# Mutating a minibinder against a Cetobacterium acetyltransferase

The target is [ribosomal protein bS18]-alanine N-acetyltransferase from Cetobacterium.

Target sequence: MQVERLKELDVLVIEELAELEKEIFHESYYSIDTLKDMVKSKEYKIFIIKQEVIQGYLILHDSYDVFEIMKIAVREEFRKRGIAGKLIQTYFTLEEKNLLLEVRESNIIAQKFYKKLKFEVIGKRKNYYPNGETAILMLLEIN

Starting binder: MPIDIGKPKKGMTKEEYLEEMIKLLPELVEYYIKEMGKTREQAKRIALIMAYQGIRKDFGLPKDLYRRLSQQKV

Every structure and binding outcome here is a computer prediction, not a laboratory measurement.

## Arg56Thr and Tyr66Glu

Q: Binder Arg56, in helix 2, touches target Ser63 and forms salt bridges with Asp65 and Glu68. Binder Tyr66, in helix 3, rests on target Tyr64 and Asp65. Are Arg56Thr and Tyr66Glu worth making?

A: Probably not; binding is predicted to fall. Thr56 loses hold of the target, and Glu66 keeps only Tyr64. Trading positive charge for negative likely suits this acidic patch poorly.

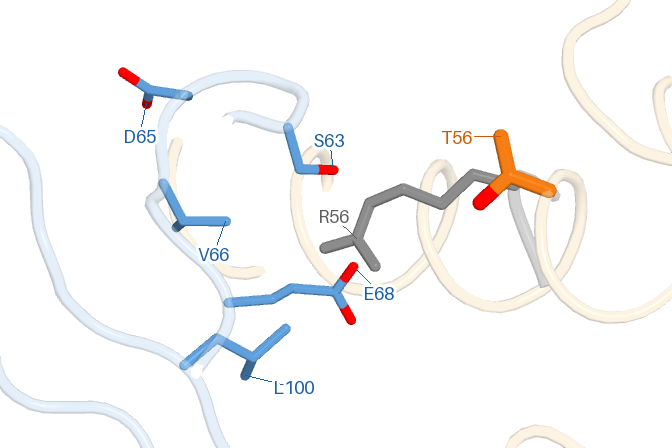
Arg56Thr near target Ser63, Asp65 and Glu68, with the old side chain gray, the new one orange and target residues blue. In every panel, a dashed line is a polar contact in that particular model; a bond that most other predictions lack is treated as absent in the text.

## Tyr32Trp and Ile46Val

Q: Binder Tyr32, in helix 1, hydrogen-bonds to target Ile122's backbone, while Ile46, in helix 2, meets target Ile122, Leu139 and Glu141. Claim: Tyr32Trp with Ile46Val improves on the parent. Agree or disagree?

A: Disagree; modelled binding is worse. Trp32 touches target Val121 and Ile122 without the hydrogen bond, and the shorter Val46 reaches only Ile122. Either loss could be responsible.

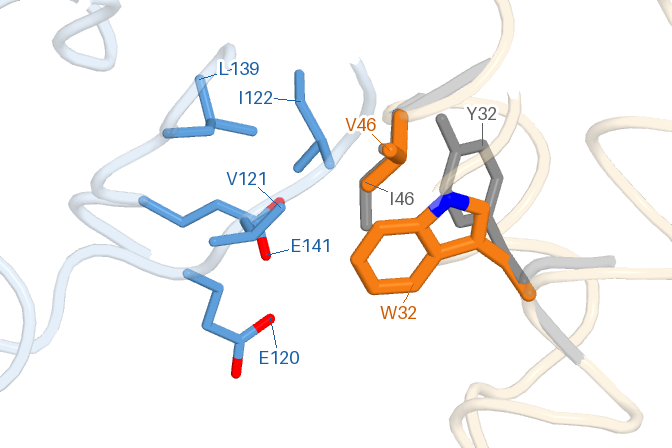
Tyr32Trp and Ile46Val beside target Val121, Ile122 and Leu139.

## Pro2Ala and Gln53Tyr

Q: Binder Pro2, in the N-terminal loop, lies against target Val121, Gly123 and Lys124. Gln53, in helix 2, touches target Leu100 and Leu137 and hydrogen-bonds to Glu102. Does the Pro2Ala, Gln53Tyr mutant hold on more tightly?

A: Seemingly yes, by prediction, and it becomes the parent. Ala2 makes no lasting contact, but Tyr53 keeps glutamine's partners and also leans on Glu102. Binder Ile5, Lys7 and Tyr17 engage target Arg125. The ring may fill the site better, though the mutations are not tested separately.

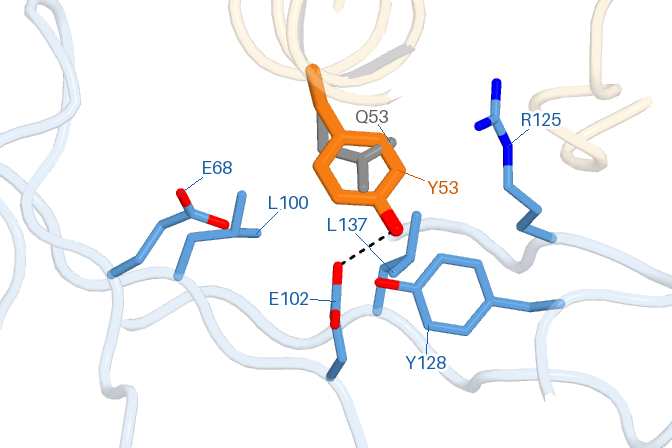
Gln53Tyr among target Leu100, Glu102 and Leu137.

## Leu61Ile

Q: Binder Leu61, in the loop after helix 2, touches target Tyr64. Does Leu61Ile reduce affinity?

A: No, predicted affinity stays about level, and the parent stands. Ile61 only grazes target Ser63 and Tyr64, suggesting that a snug fit here matters little.

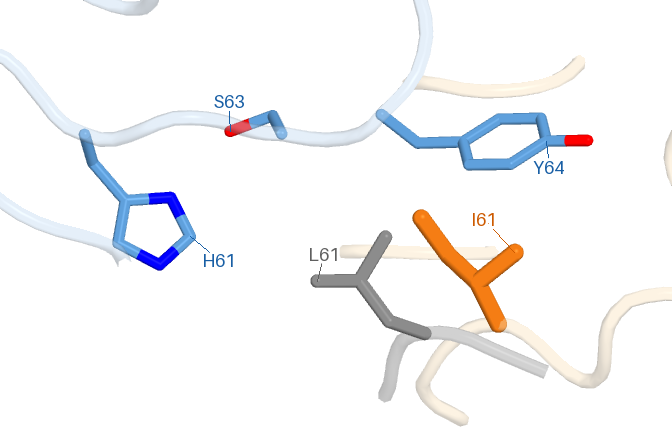
Leu61Ile near target Ser63 and Tyr64.

## Ile5Leu

Q: The backbone of binder Ile5, in the N-terminal loop, hydrogen-bonds to target Lys124's backbone and to Arg125. Is Ile5Leu worth trying?

A: Probably not; weaker binding is expected. Leu5 keeps the Lys124 bond but loses Arg125. Isoleucine branches close to the main chain, which may favor the extended shape these bonds need.

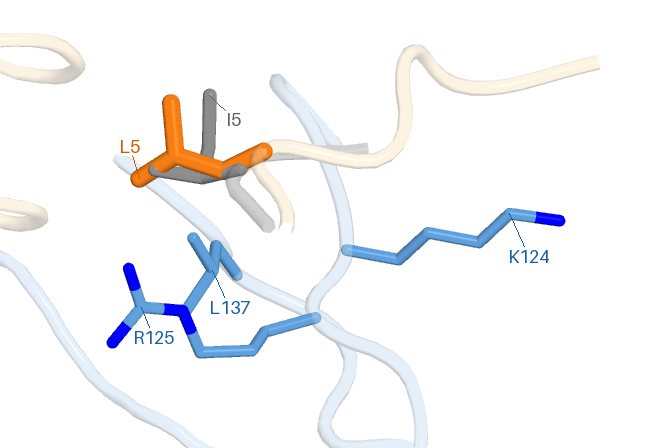
Ile5Leu beside target Lys124 and Arg125.

## Tyr66Leu

Q: In the parent, binder Tyr66 rests on target Tyr64. Claim: Tyr66Leu makes a better binder. Agree or disagree?

A: Disagree; the prediction is about equal, so Tyr66 stays. Leu66 covers Tyr64 too, so the contact apparently needs no aromatic ring.

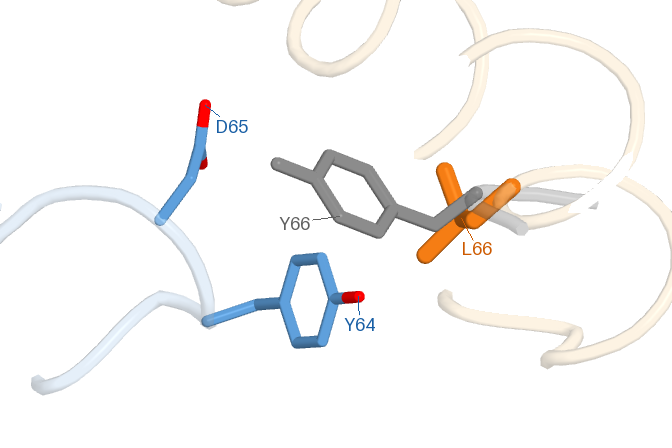
Tyr66Leu near target Tyr64 and Asp65.

## Arg56Asn

Q: Binder Arg56 touches target Ser63 and pairs with Asp65 and Glu68. Does Arg56Asn tighten the grip?

A: Seemingly not; the modelled grip loosens. Like threonine, asparagine makes no lasting contact. This single mutation suggests that the acidic patch needs arginine's reach and charge.

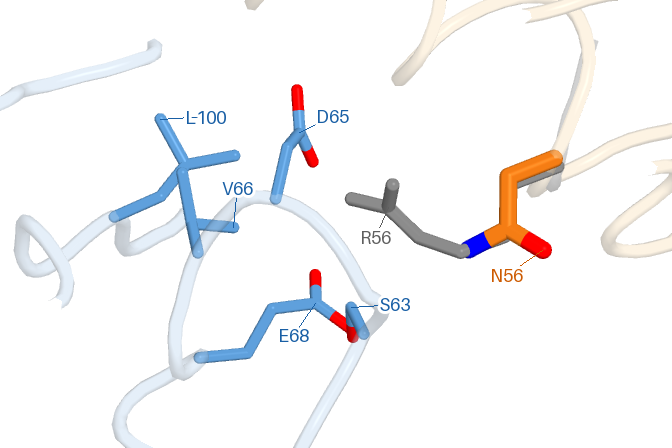
Arg56Asn facing target Ser63, Asp65 and Glu68.

## Ile49Ala

Q: Binder Ile49, in helix 2, sits against target Val66 and Leu139. Does Ile49Ala lower affinity?

A: Yes, it lowers predicted affinity. Ala49 merely brushes target Asp65 and Val66, probably leaving a hydrophobic space unfilled.

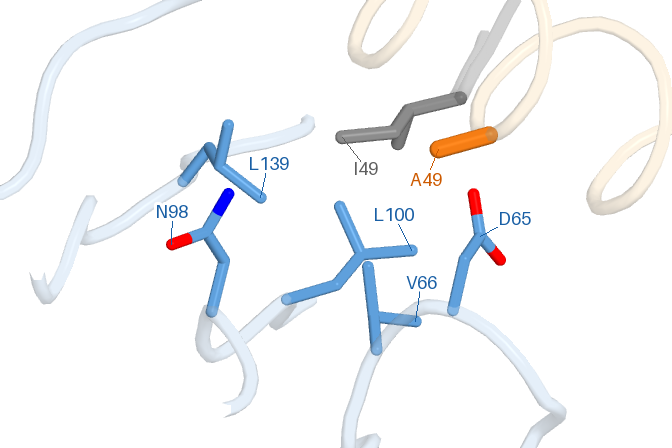
Ile49Ala near target Asp65, Val66 and Leu139.

## Gly54Glu

Q: Binder Gly54, in helix 2, lies just within reach of target Arg125. Is Gly54Glu a worthwhile change?

A: Probably not; binding is computed to weaken. Glu54 forms a salt bridge with Arg125, but binder Asp4 and Ile5 lose hydrogen bonds to the target's Lys124–Lys126 stretch. The new pair seems to unsettle a more valuable network.

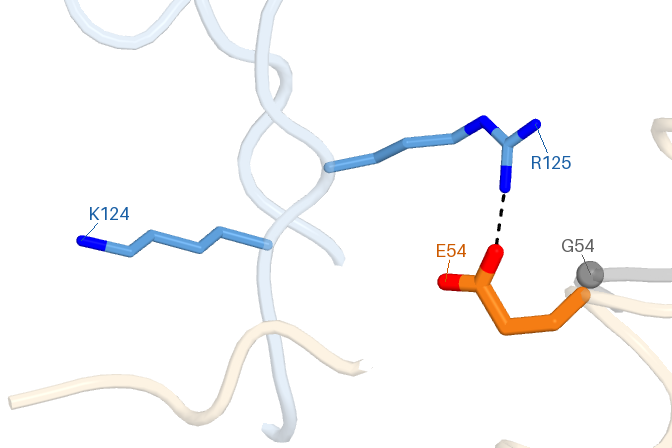
Gly54Glu beside target Lys124 and Arg125.

## Lys38Ile and Tyr53Phe

Q: Binder Lys38, in the loop before helix 2, pairs with target Glu120 and Glu141. Tyr53 touches target Leu100 and Leu137 and hydrogen-bonds to Glu102. Claim: Lys38Ile with Tyr53Phe beats the parent. Agree or disagree?

A: Disagree; they are predicted to bind about equally, and the parent stays. Ile38 loses the salt bridges. Phe53 lacks the hydrogen bond but touches target Glu102, Arg125 and Leu137. Neither the lysine's charge nor the tyrosine's hydroxyl looks essential, though opposing effects could cancel.

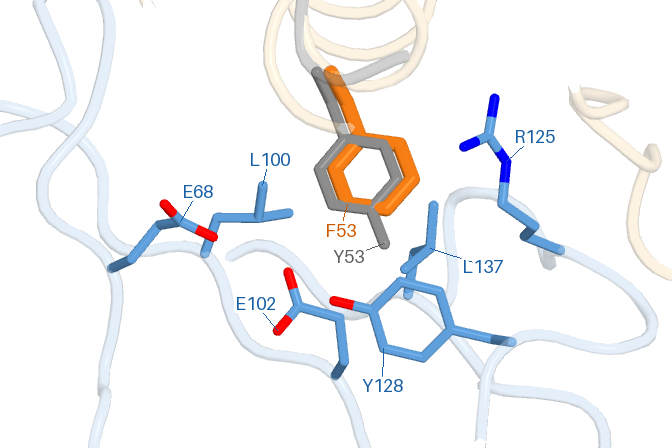
Tyr53Phe among target Glu102, Arg125 and Leu137.

## Tyr53Ser and Tyr66Phe

Q: Binder Tyr53 spans target Leu100, Glu102 and Leu137, and Tyr66 meets target Tyr64. Does the Tyr53Ser, Tyr66Phe mutant hold more firmly?

A: Seemingly not; its predicted hold slackens. Phe66 touches target Tyr64 and Asp65, whereas Ser53 hardly reaches its neighbors. Since position 66 tolerates leucine, lost bulk at 53 is the likelier cause.

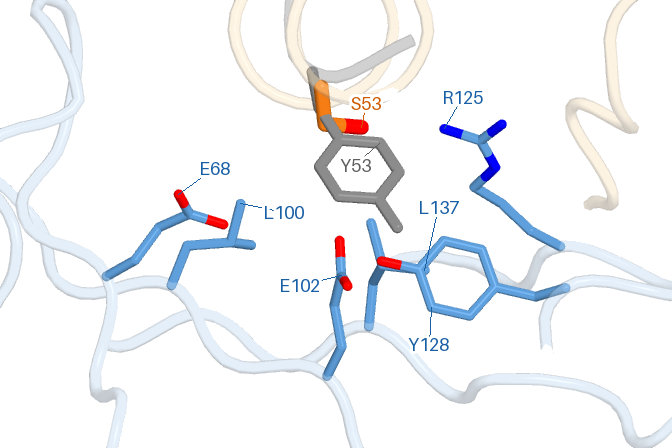
Tyr53Ser near target Leu100, Glu102 and Leu137.

## Pro8Tyr and Tyr52Arg

Q: Binder Pro8, in the N-terminal loop, skims target Arg125, and Tyr52, in helix 2, lies on target Tyr64 and Asp65. Do Pro8Tyr and Tyr52Arg reduce affinity?

A: Yes, computed affinity drops. Tyr8 finds no stable partner, and Arg52 gains a salt bridge to Asp65 but gives up Tyr64. Binder residues 5 to 7 also release Arg125. Lost ring contact or a floppier loop could each explain it.

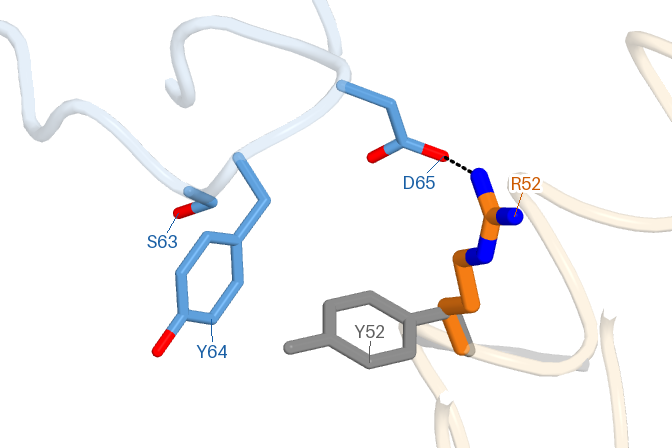
Tyr52Arg beside target Tyr64 and Asp65.

## Gly54Asp

Q: Back to binder Gly54, at the fringe of target Arg125. Is the shorter acid, Gly54Asp, worth a try?

A: Probably not; a loss of binding is predicted. Asp54 pairs with Arg125, while binder Ile5 and Tyr17 lose their hydrogen bonds to it. Both acids seem to compete with that arginine's existing partners.

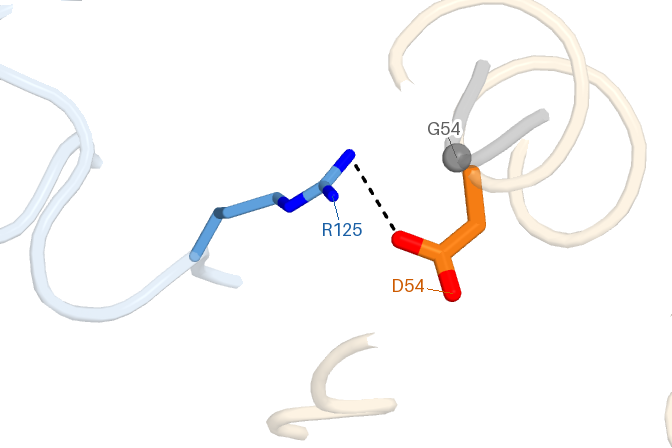
Gly54Asp next to target Arg125.

## Ile5Gly and Met50Thr

Q: Binder Ile5 bonds through its backbone to target Lys124 and Arg125. Met50, in helix 2, covers target Leu100, Ile122 and Leu137. Claim: Ile5Gly with Met50Thr is an improvement. Agree or disagree?

A: Disagree; the mutant is expected to bind worse. Gly5 retains only the Lys124 bond, and Thr50 scarcely reaches Ile122. A looser loop and an exposed hydrophobic patch may both contribute.

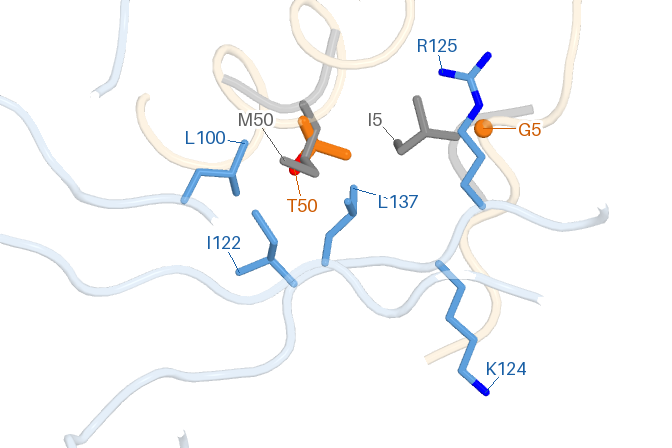
Ile5Gly and Met50Thr near target Ile122, Lys124, Arg125 and Leu137.

## Leu65Ala

Q: Binder Leu65, in helix 3, has no persistent contact with the target. Does Leu65Ala give a tighter hold?

A: Seemingly yes, in the model, and this mutant is the new parent. Ala65 also stays clear of the target. Binder Arg56 settles against target Glu68, while Lys38 loses its bridge to target Glu141. These shifts do not clearly explain the gain.

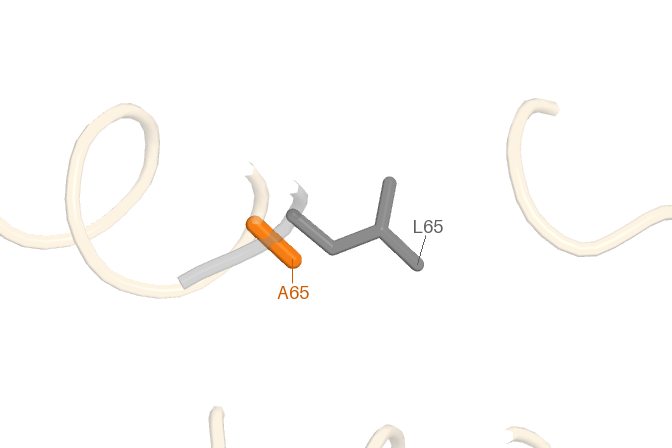
Leu65Ala, with no target residue close enough to be drawn.

## Arg45Leu

Q: Binder Arg45, in helix 2, forms a salt bridge with target Glu141. Does Arg45Leu cost affinity?

A: Yes, predicted affinity declines. Leu45 touches target Asp65 instead, and binder Tyr52 and Arg56 lose their contacts with that aspartate. Although binder Lys38 picks up Glu141, leucine seems a poor match for these acidic surroundings.

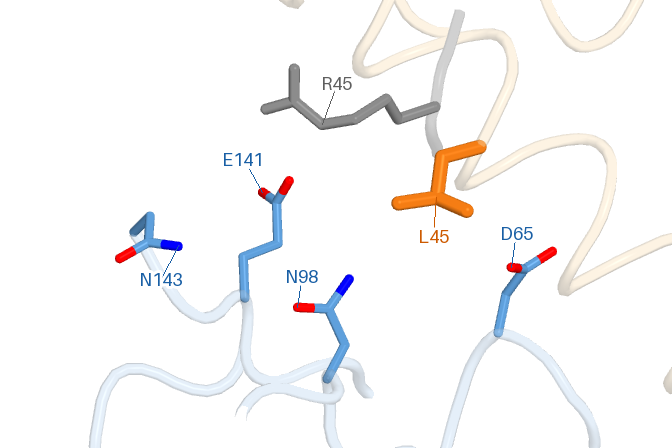
Arg45Leu near target Asp65 and Glu141.

## Asp4Lys

Q: Binder Asp4, in the N-terminal loop, touches target Lys124 and Lys126 and hydrogen-bonds to the latter's backbone. Is Asp4Lys worth it?

A: Probably not; modelled binding weakens. Lys4 still touches both lysines, but loses the hydrogen bond and brings its positive charge close to Lys126, likely causing repulsion.

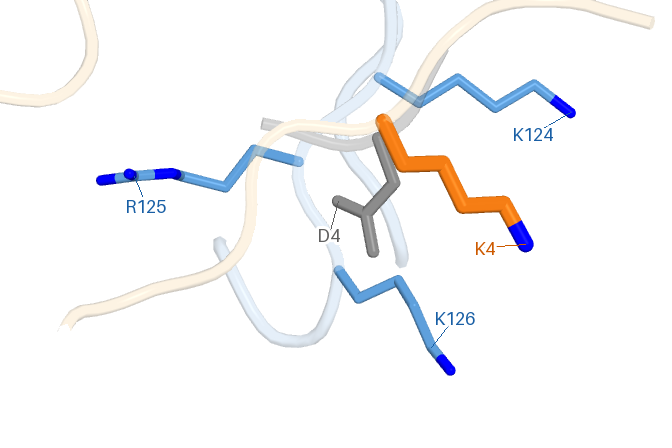
Asp4Lys beside target Lys124 and Lys126.

## Lys57Tyr and Lys63Tyr

Q: Binder Lys57, in helix 2, bridges target Glu68 and Glu102, while Lys63, in helix 3, leans on target Tyr64. Claim: Lys57Tyr with Lys63Tyr outdoes the parent. Agree or disagree?

A: Disagree; predicted binding is far worse. Tyr63 keeps Tyr64, but Tyr57 abandons the glutamates for target Arg125 and Tyr128, and binder Gly6, Lys7 and Tyr17 lose Arg125. Position 57 is the likelier cause, though it is not tested alone.

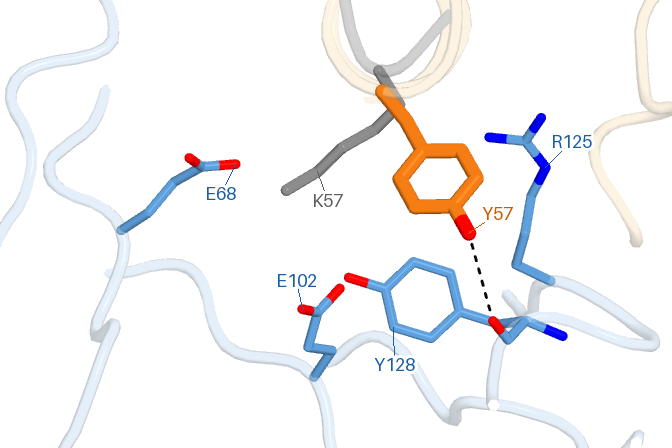
Lys57Tyr among target Glu68, Glu102, Arg125 and Tyr128.

## Ile5Arg and Gly6Glu

Q: The backbones of binder Ile5 and Gly6 hydrogen-bond to target Arg125, and Ile5 also bonds to Lys124. Do Ile5Arg and Gly6Glu strengthen the grip?

A: Seemingly not; the computed grip weakens. Arg5 makes backbone bonds with target Lys124 and Lys126, and Glu6 touches Lys126, but both lose Arg125, as does binder Tyr17. The loop probably shifts out of its preferred shape.

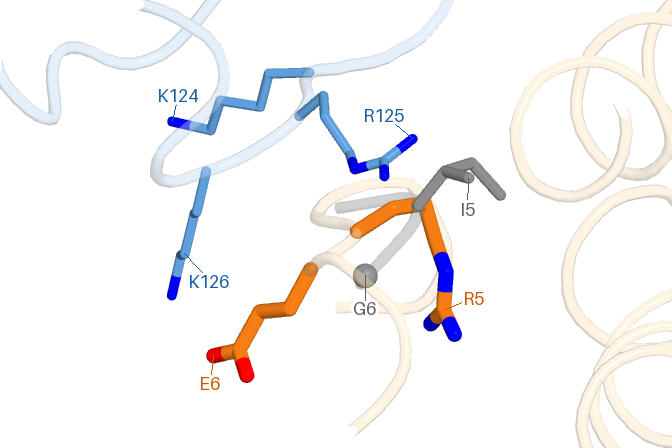
Ile5Arg and Gly6Glu along target Lys124, Arg125 and Lys126.

## What this target wants

The best design carries Pro2Ala, Gln53Tyr and Leu65Ala. It is predicted to bind far better than the starting binder, with a confidently modelled interface.

Final binder: MAIDIGKPKKGMTKEEYLEEMIKLLPELVEYYIKEMGKTREQAKRIALIMAYYGIRKDFGLPKDAYRRLSQQKV

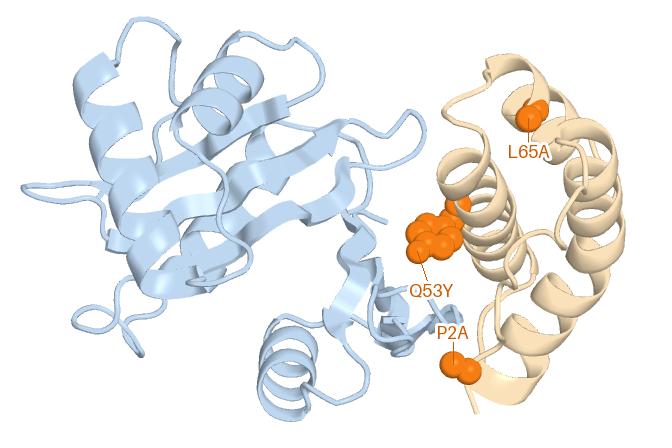
The final complex, with the target pale blue, the binder pale orange and side chains that differ from the start as orange spheres.

The predictions favor a hydrophobic center on binder helix 2: Ile46, Ile49, Met50 and an aromatic ring at 53, covering target Val66, Leu100, Ile122, Leu137 and Leu139. Around it they favor long, positive side chains, with binder Arg45 facing target Glu141, Arg56 facing Asp65 and Glu68, and Lys57 facing Glu68 and Glu102. Binder Tyr32 and Tyr52 appear worth keeping, though each changes only in a double mutant.

Along target Lys124 to Lys126, the preferred binder loop has Asp4, Ile5 and Gly6, with its backbone hydrogen bonds intact. Binder positions 61 and 66, and perhaps 38, are more forgiving.

The predictions argue against shrinking the hydrophobic center, removing the positive charges around it, or placing lysine at binder position 4. They also disfavor an acid at binder position 54, where a new salt bridge to target Arg125 comes at the expense of existing hydrogen bonds.